The surface this nanobody covers combines two helical stretches with nearby strand and loop residues, and mixes nonpolar side chains with polar and charged ones. It belongs to the lichenan-specific phosphotransferase enzyme IIB component from Clostridium. All structures and binding outcomes described here are computer predictions, and none has been measured.

Target sequence: MVKIILFCGAGISSSILATRMREAARKMHIELSVEAYPENGFEKYLNDADAVLLGPQIRYLHDKLKKICMEKRIPVDIISNTDYGMMKAENILNLVLRLIDNNKENHI

Starting nanobody: EVQLVESGGGQVETGGSLRLSCQASGSLLDALFVAWFRQRPGKEREFVATIFGRAGGTTYGSSVKGRFTISRDNAKSTVYLQMNSLKPEDTAVYYCYAYSGLSASWGQGTQVTVSS

Folding the sequences together gives this model.
């Protein structure tokens, strides 16, 4: 199963977004899982992740997280302010699907 | 807008093998993923296997893992499902599904019947 890790900062909206992404994945017939975690100590959540998404509120972690994930060959991207604020789960799932596809094409 | 046509279904004895084909009317390179689903008699449609994008990462349903293999031939715009060690419980209509990010398409299905 494809595993997506979501770091969005603290609060209920990351749990709601993860739930909406799971619902959209079911409707889109995508076999994947989404788990949301606090960004504090993010390295411990990276095991077996196929992709990592960052909420726009923690964009400042992108360079640090990308460096670590690159060593593990895990693609990382940031959810746009619009998609996050409006909880556009289908758009976010399409982003992650393209992210995974591009990462597998680029691996050495 | 991709049109999908399944073929390769039929009747086979327990322990036998079949290969299903799903041919697309366009390039499968446009699909973000292609999947096989099946509908067993009296059951809801269930996931069988997925092949992702151009790189071809795959996932399988627990009941078929190790027995079924999904693959693709981009030159022929075709996705295959190789089904080995077939059991009566595999009897179903098998559907191909393609998702492009803009649209989704189902094939019309192909019947697989596994006799005891």
């Amino acid at each position: 199963m494809v595993k997506i890790i979501l770091f969005c900062g603290a609060g209920i909206s990351s749990s709601i977004l993860a739930t909406r992404m799971r619902e959209a994945a079911r409707k889109m017939h995508i076999e994947l899982s989404v788990e949301a975690y606090p960004e504090n100590g993010f390295e411990k959540y990276l095991n077996d992740a196929d992709a990592v998404l960052l909420g726009p509120q923690i964009r400042y972690l992108h360079d640090k997280l990308k460096k670590i994930c690159m060593e593990k060959r895990i693609p990382v991207d940031i959810i746009s302010n619009t998609d996050y604020g409006m909880m556009k789960a289908e758009n976010i799932l399409n982003l992650v699907l393209r992210l995974i596809d591009n990462n597998k094409e680029n691996h050495i | 807008e991709v049109q999908l046509v399944e073929s390769g279904g039929g009747q086979v004895e327990t322990g036998g093998s079949l290969r299903l084909s799903c041919q697309a009317s366009g390039s499968l390179l446009d699909a973000l993923f292609v999947a096989w689903f099946r509908q067993r008699p009296g059951k809801e449609r269930e996931f069988v296997a997925t092949i992702f994008g151009r790189a071809g990462g795959t996932t399988y349903g627990s009941s078929v893992k190790g027995r079924f293999t999904i693959s693709r031939d981009n030159a022929k715009s075709t996705v295959y499902l190789q089904m080995n060690s077939l059991k009566p419980e595999d009897t179903a209509v098998y559907y191909c599904y393609a998702y492009s990010g803009l649209s989704a398409s189902w094939g019309q299905g192909t019947q697989v019947t596994v006799s005891s």

Residues are numbered sequentially along each chain, not by an antibody scheme. In the starting design, binder F33 in CDR1, F52 in CDR2 and Y99 in CDR3 gather around target L97. Binder Y97 joins the framework residues F37 and W106 against target H29, while binder R54 forms salt bridges with target D101 and E105. Every mutation is in the binder, and each candidate is built on, and compared with, the best design so far.

The first candidate, Y97S, comes out behind the starting design in the prediction. The CDR3 tyrosine lies against target H29 and hydrogen bonds to the backbone of target M28. Serine also has a hydroxyl, but is probably too short to deliver it to the same place. This candidate cannot be placed reliably on the target, so its own contacts are unknown, and the tyrosine stays.

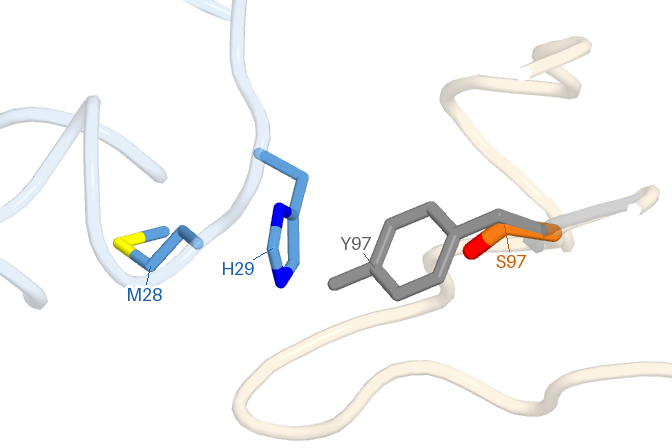
Y97S overlaid on the earlier design's pose near target M28 and H29, with the old side chain in gray, the new one in orange and target residues in blue. The close-ups each come from a single predicted structure, whose polar contacts are dashed; the text counts only contacts that most of the models share.

F52G, in CDR2, also comes out behind. The phenylalanine rests on target V2 and L97, both nonpolar, and with glycine the model settles on no dependable binding arrangement. Removing the ring presumably uncovers that patch and may loosen the loop as well.

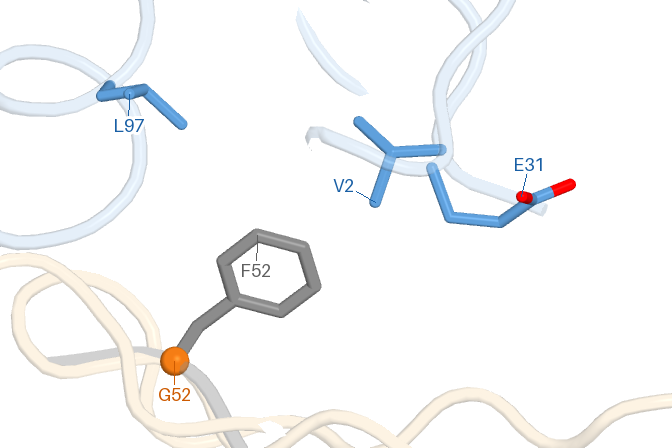
F52G overlaid on the earlier design's pose, with target V2, E31 and L97.

Pairing F33M with F52L gives a candidate that comes out about level with the start. Binder F33 touches target I30 and L97, whereas the methionine touches M28 and I30. The leucine at 52 meets target I30 in place of V2 and L97, and binder Y99 also loses target L97. The new nonpolar contacts may offset the lost ones, though the two mutations cannot be judged separately. Neither is carried forward.

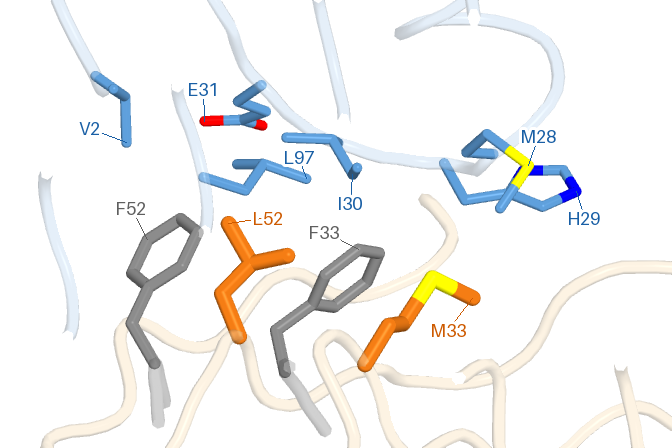
F33M and F52L, with target V2, M28, H29, I30, E31 and L97.

With G53L, the candidate comes out far ahead in the prediction. The CDR2 glycine only grazes target D101, while the leucine hydrogen bonds to it through its backbone. Its neighbours adjust too: binder F52 gains target I100 and D101, and binder R54 now lies against D101. Lost in exchange are the contacts of binder L32 with target L97 and binder A55 with target K104, along with the R54 salt bridge to target E105. Since the new bond comes from the backbone, the likely explanation is that replacing a flexible glycine favors a loop shape that fits this end of the helix. This becomes the best design so far.

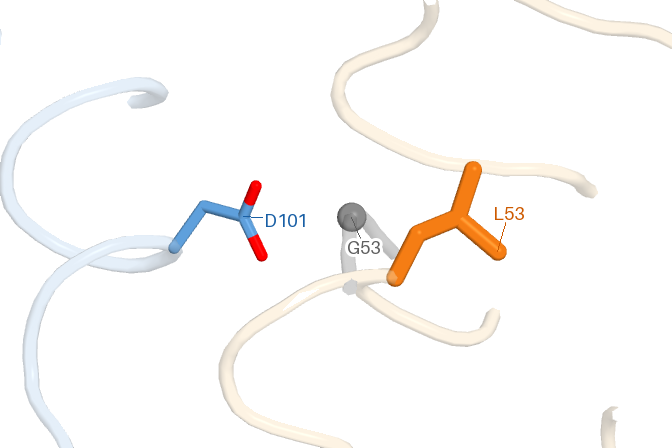
G53L, with target D101.

Y97E, made on the design carrying L53, comes out far behind. No trustworthy placement emerges once the tyrosine's contacts with target M28 and H29 are taken away. A charged glutamate has no ring to lay against the histidine and cannot donate a hydrogen bond to a backbone carbonyl, which may explain the drop.

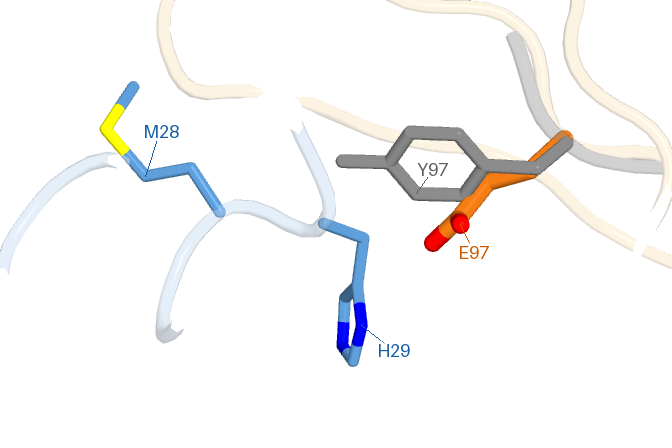
Y97E overlaid on the earlier design's pose, with target M28 and H29.

Y97Q puts a neutral amide at the same position and likewise finishes far behind, again with an uncertain binding arrangement. Glutamate's charge therefore seems not to be the whole problem. Glutamine can donate a hydrogen bond, but lacks the rigid reach and broad face that tyrosine offers target M28 and H29.

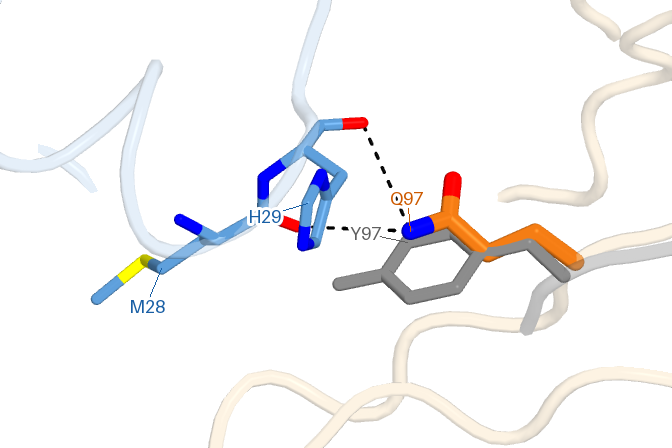
Y97Q, with target M28 and H29.

The prediction puts G101W, in CDR3, far behind the best design so far. The glycine's backbone hydrogen bonds to target N94. Tryptophan lies against target N94 and R98 but no longer makes that bond. Binder L32 loses target R98 and binder Y99 loses target L97, while binder T59 picks up target V2. The bulky ring appears to make its contacts at the expense of the surrounding fit.

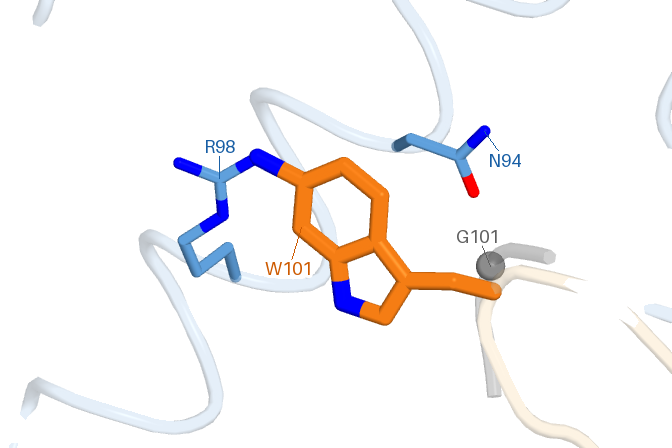
G101W, with target N94 and R98.

F52V comes out far behind. By now binder F52 spans target V2, L97, I100 and D101, and the valine candidate has no reliable position on the target. Valine is nonpolar but short and branched close to the backbone, so the result suggests that this site needs reach as well as hydrophobicity.

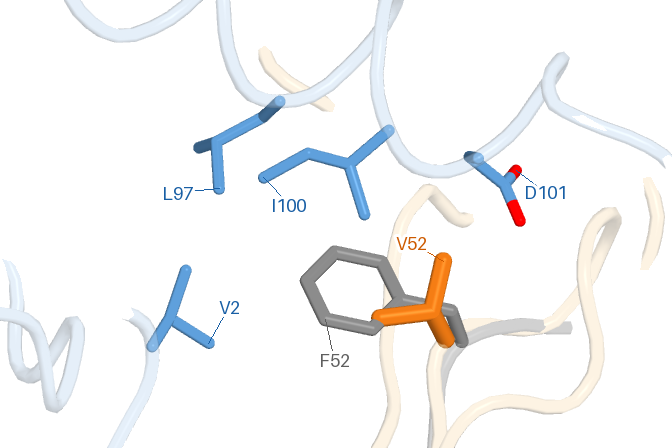
F52V overlaid on the earlier design's pose, with target V2, L97, I100 and D101.

The candidate carrying S100H falls behind in the prediction. Neither serine nor histidine at this CDR3 position touches the target consistently, so the contacts do not explain the result. Serine is retained.

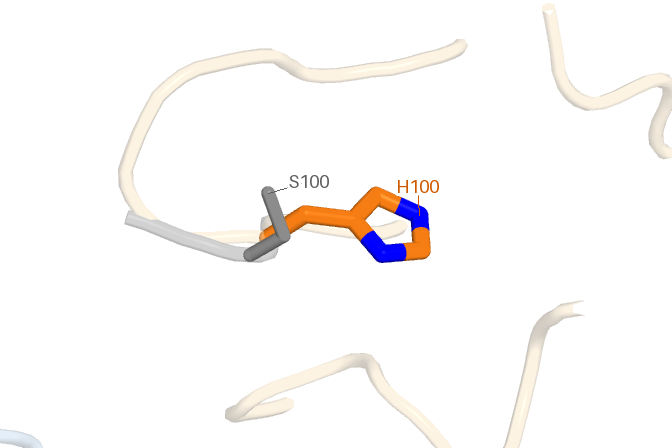
S100H, with no target residue close enough to be drawn.

Y97F removes only the tyrosine's hydroxyl, and comes out far behind. The ring still lies against target H29, and binder T59 gains a contact with target V2, but the hydrogen bond to the backbone of target M28 is gone. So small a chemical change is good evidence that this bond matters to the predicted binding. A backbone group covered by an interface generally needs a partner to replace the water it loses.

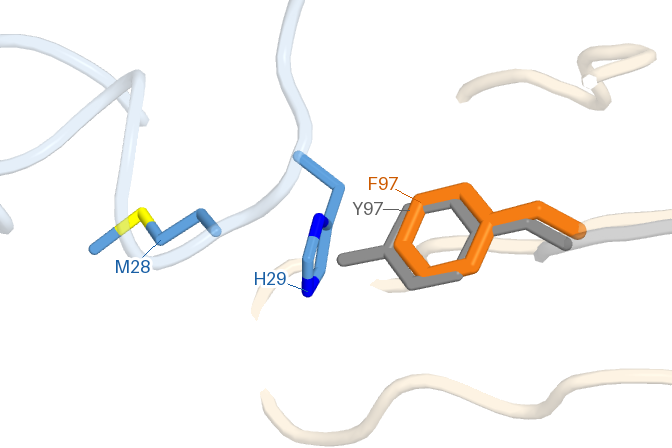
Y97F, with target M28 and H29.

Together, F52K and Y99V leave the candidate far behind, with no dependable placement. Lysine brings a charge to the largely nonpolar patch under binder F52. Valine replaces a tyrosine that touches target M28, I30, N94 and L97 and hydrogen bonds to N94. Either change could be costly, and the pair does not show how the loss divides between them.

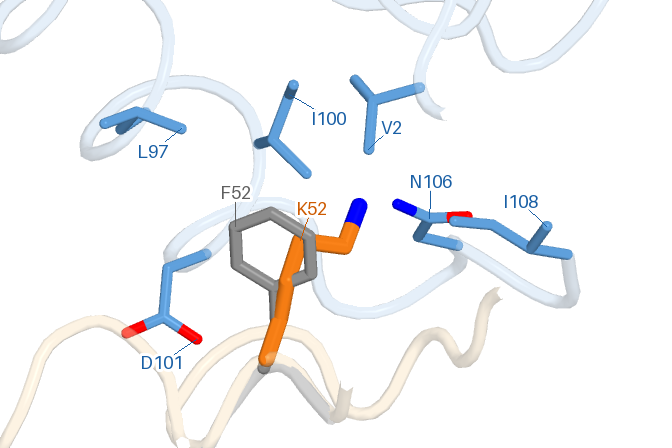
F52K overlaid on the earlier design's pose, with target residues including V2, L97, I100 and D101.

L32I, in CDR1, comes out ahead in the prediction. Where leucine touches only target R98, isoleucine meets target L97, R98 and D101, and the backbone of binder S100 gains a hydrogen bond to R98. The two side chains are the same size, so shape is the probable reason: branching nearer the backbone seems to suit this face of the helix. The best design so far now carries L32I and G53L.

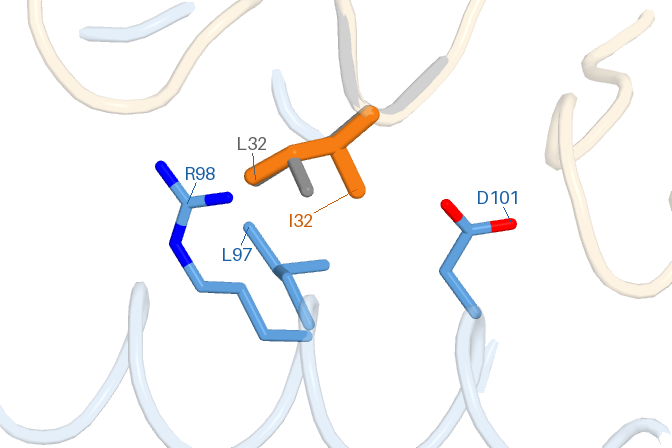
L32I, with target L97, R98 and D101.

Against that design, L53N comes out behind. Both residues make the backbone hydrogen bond to target D101, so the contacts leave the difference unexplained. Leucine may support the loop's shape better than the polar asparagine does, and it stays.

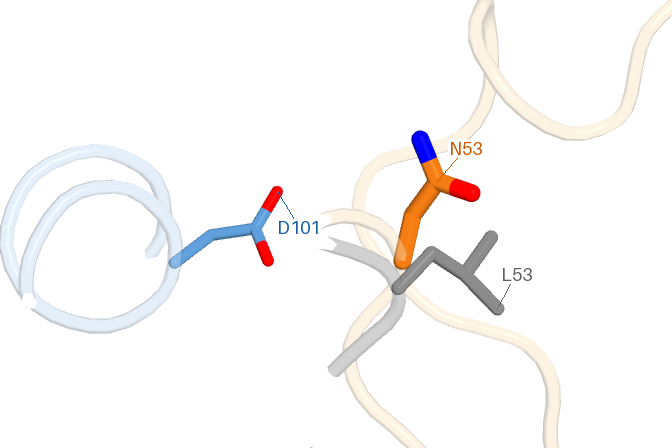
L53N, with target D101.

G101V also lands behind in the prediction. Valine touches target N94 but gives up the glycine's backbone hydrogen bond to it. Binder I32 and S100 both lose their contacts with target R98, and binder Y99 loses target I30. As with tryptophan, a largely nonpolar side chain here seems a poor trade for the hydrogen bond.

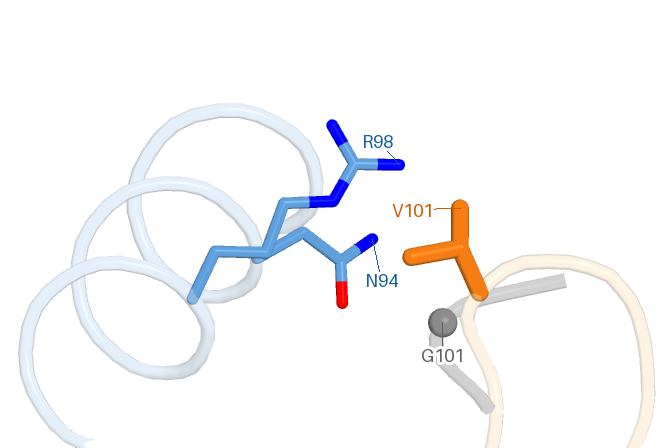
G101V, with target N94 and R98.

A candidate combining G57L and G101D comes out ahead. In CDR2, leucine reaches target D50 from a position that had no lasting contact. In CDR3, the new aspartate hydrogen bonds to target N94 and forms a salt bridge with target R98. Binder L102 also settles against target E90 and N94, although binder S100 loses its backbone bond to R98. Unlike tryptophan or valine, aspartate preserves a hydrogen bond to N94 and complements the arginine's charge. That is a plausible contribution, but neither mutation is tested alone, so the gain belongs to the pair. Both join the best design so far.

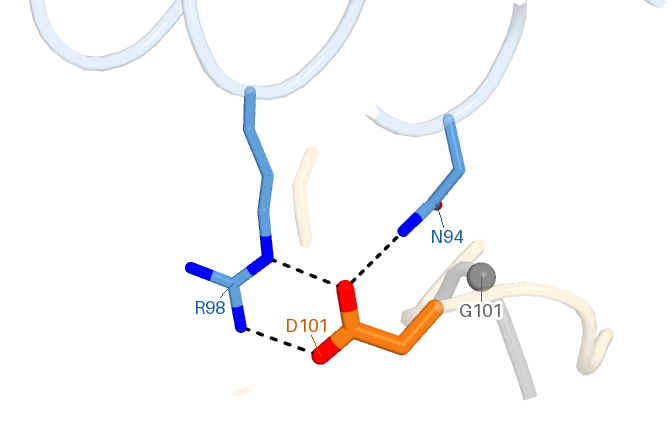
G101D, with target N94 and R98.

On this new background, Y97L comes out behind. Leucine keeps the contact with target H29 but has no polar group to offer the backbone of target M28. This agrees with the phenylalanine result, in that covering the histidine appears to be only part of the tyrosine's job.

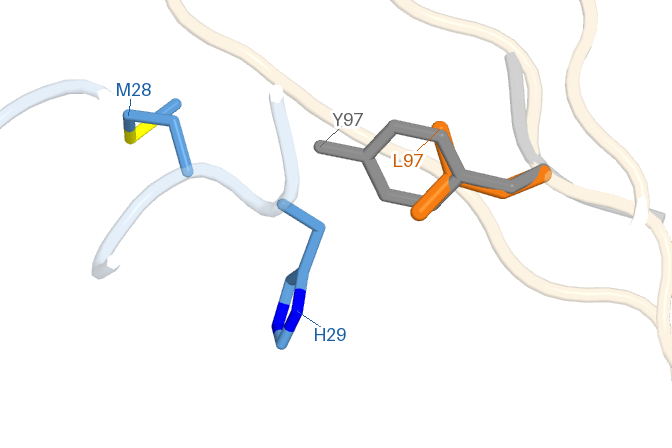
Y97L, with target M28 and H29.

I32P with Y97R ends up far behind in the prediction. Proline touches the same target residues as isoleucine, namely L97, R98 and D101, while arginine stays against target H29 without the bond to M28. Binder Y99 loses its hydrogen bond to target N94, binder L102 loses its contact there, and the backbone of binder D30 gains a bond to target R98. The other mutations at binder position 97 make arginine the natural suspect, but an effect of proline cannot be excluded.

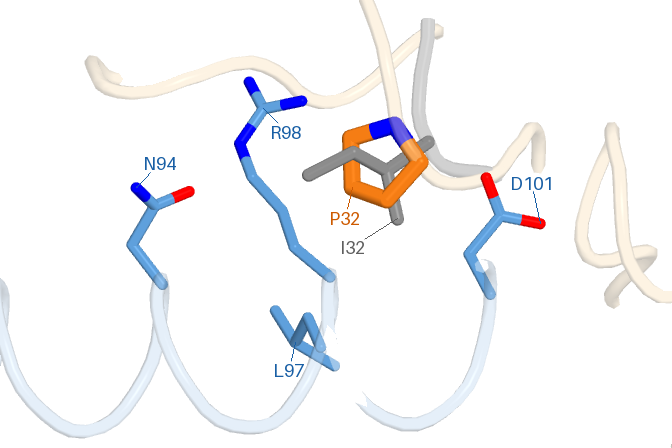
I32P, with target N94, L97, R98 and D101.

A55S comes out roughly even with the best design so far. Serine keeps the alanine's contact with target D101, including the hydrogen bonds made through its backbone, and adds one to the backbone of target I100. The added bond may only repay the cost of taking the hydroxyl out of water. The mutation is not carried forward.

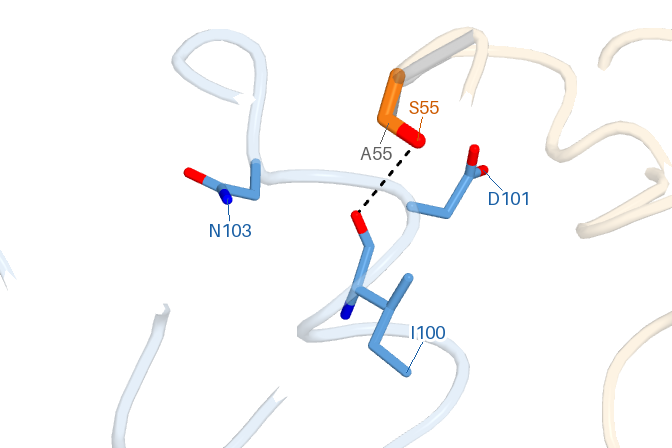
A55S, with target I100, D101 and N103.

The best design overall carries L32I, G53L, G57L and G101D. It comes out far ahead of the starting nanobody in the prediction, and its interface is modelled with confidence.

Final nanobody: EVQLVESGGGQVETGGSLRLSCQASGSLLDAIFVAWFRQRPGKEREFVATIFLRAGLTTYGSSVKGRFTISRDNAKSTVYLQMNSLKPEDTAVYYCYAYSDLSASWGQGTQVTVSS

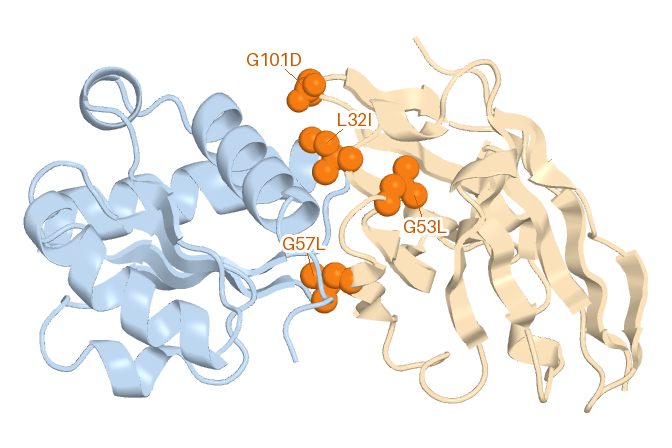
The whole final complex, with the target in pale blue, the binder in pale orange and the side chains that differ from the start as orange spheres.

Against this target, the predictions favor a binder with an aromatic core. Binder position 97 calls for tyrosine, with its ring on target H29 and its hydroxyl bonded to the backbone of target M28, and every candidate replacing it falls behind. Position 52 suits a large nonpolar side chain, with phenylalanine covering target V2, L97 and I100, although leucine holds level in the starting design when paired with F33M. Binder F33 and Y99 complete the cover over target I30 and L97, and framework F37, F47 and W106 lie against target H29 or E31, though none of these is tested alone.

Around that core, the predictions favor isoleucine at binder position 32 against the helix, and leucine rather than glycine or asparagine at 53, where the CDR2 backbone bonds to target D101. They also favor, as a pair, leucine at 57 beside target D50 and aspartate at 101 facing target N94 and R98. The changes to avoid are removing the hydroxyl or ring of binder Y97, shrinking F52 to valine or glycine, putting histidine at 100, and placing a nonpolar side chain at 101 that sacrifices the hydrogen bond to target N94.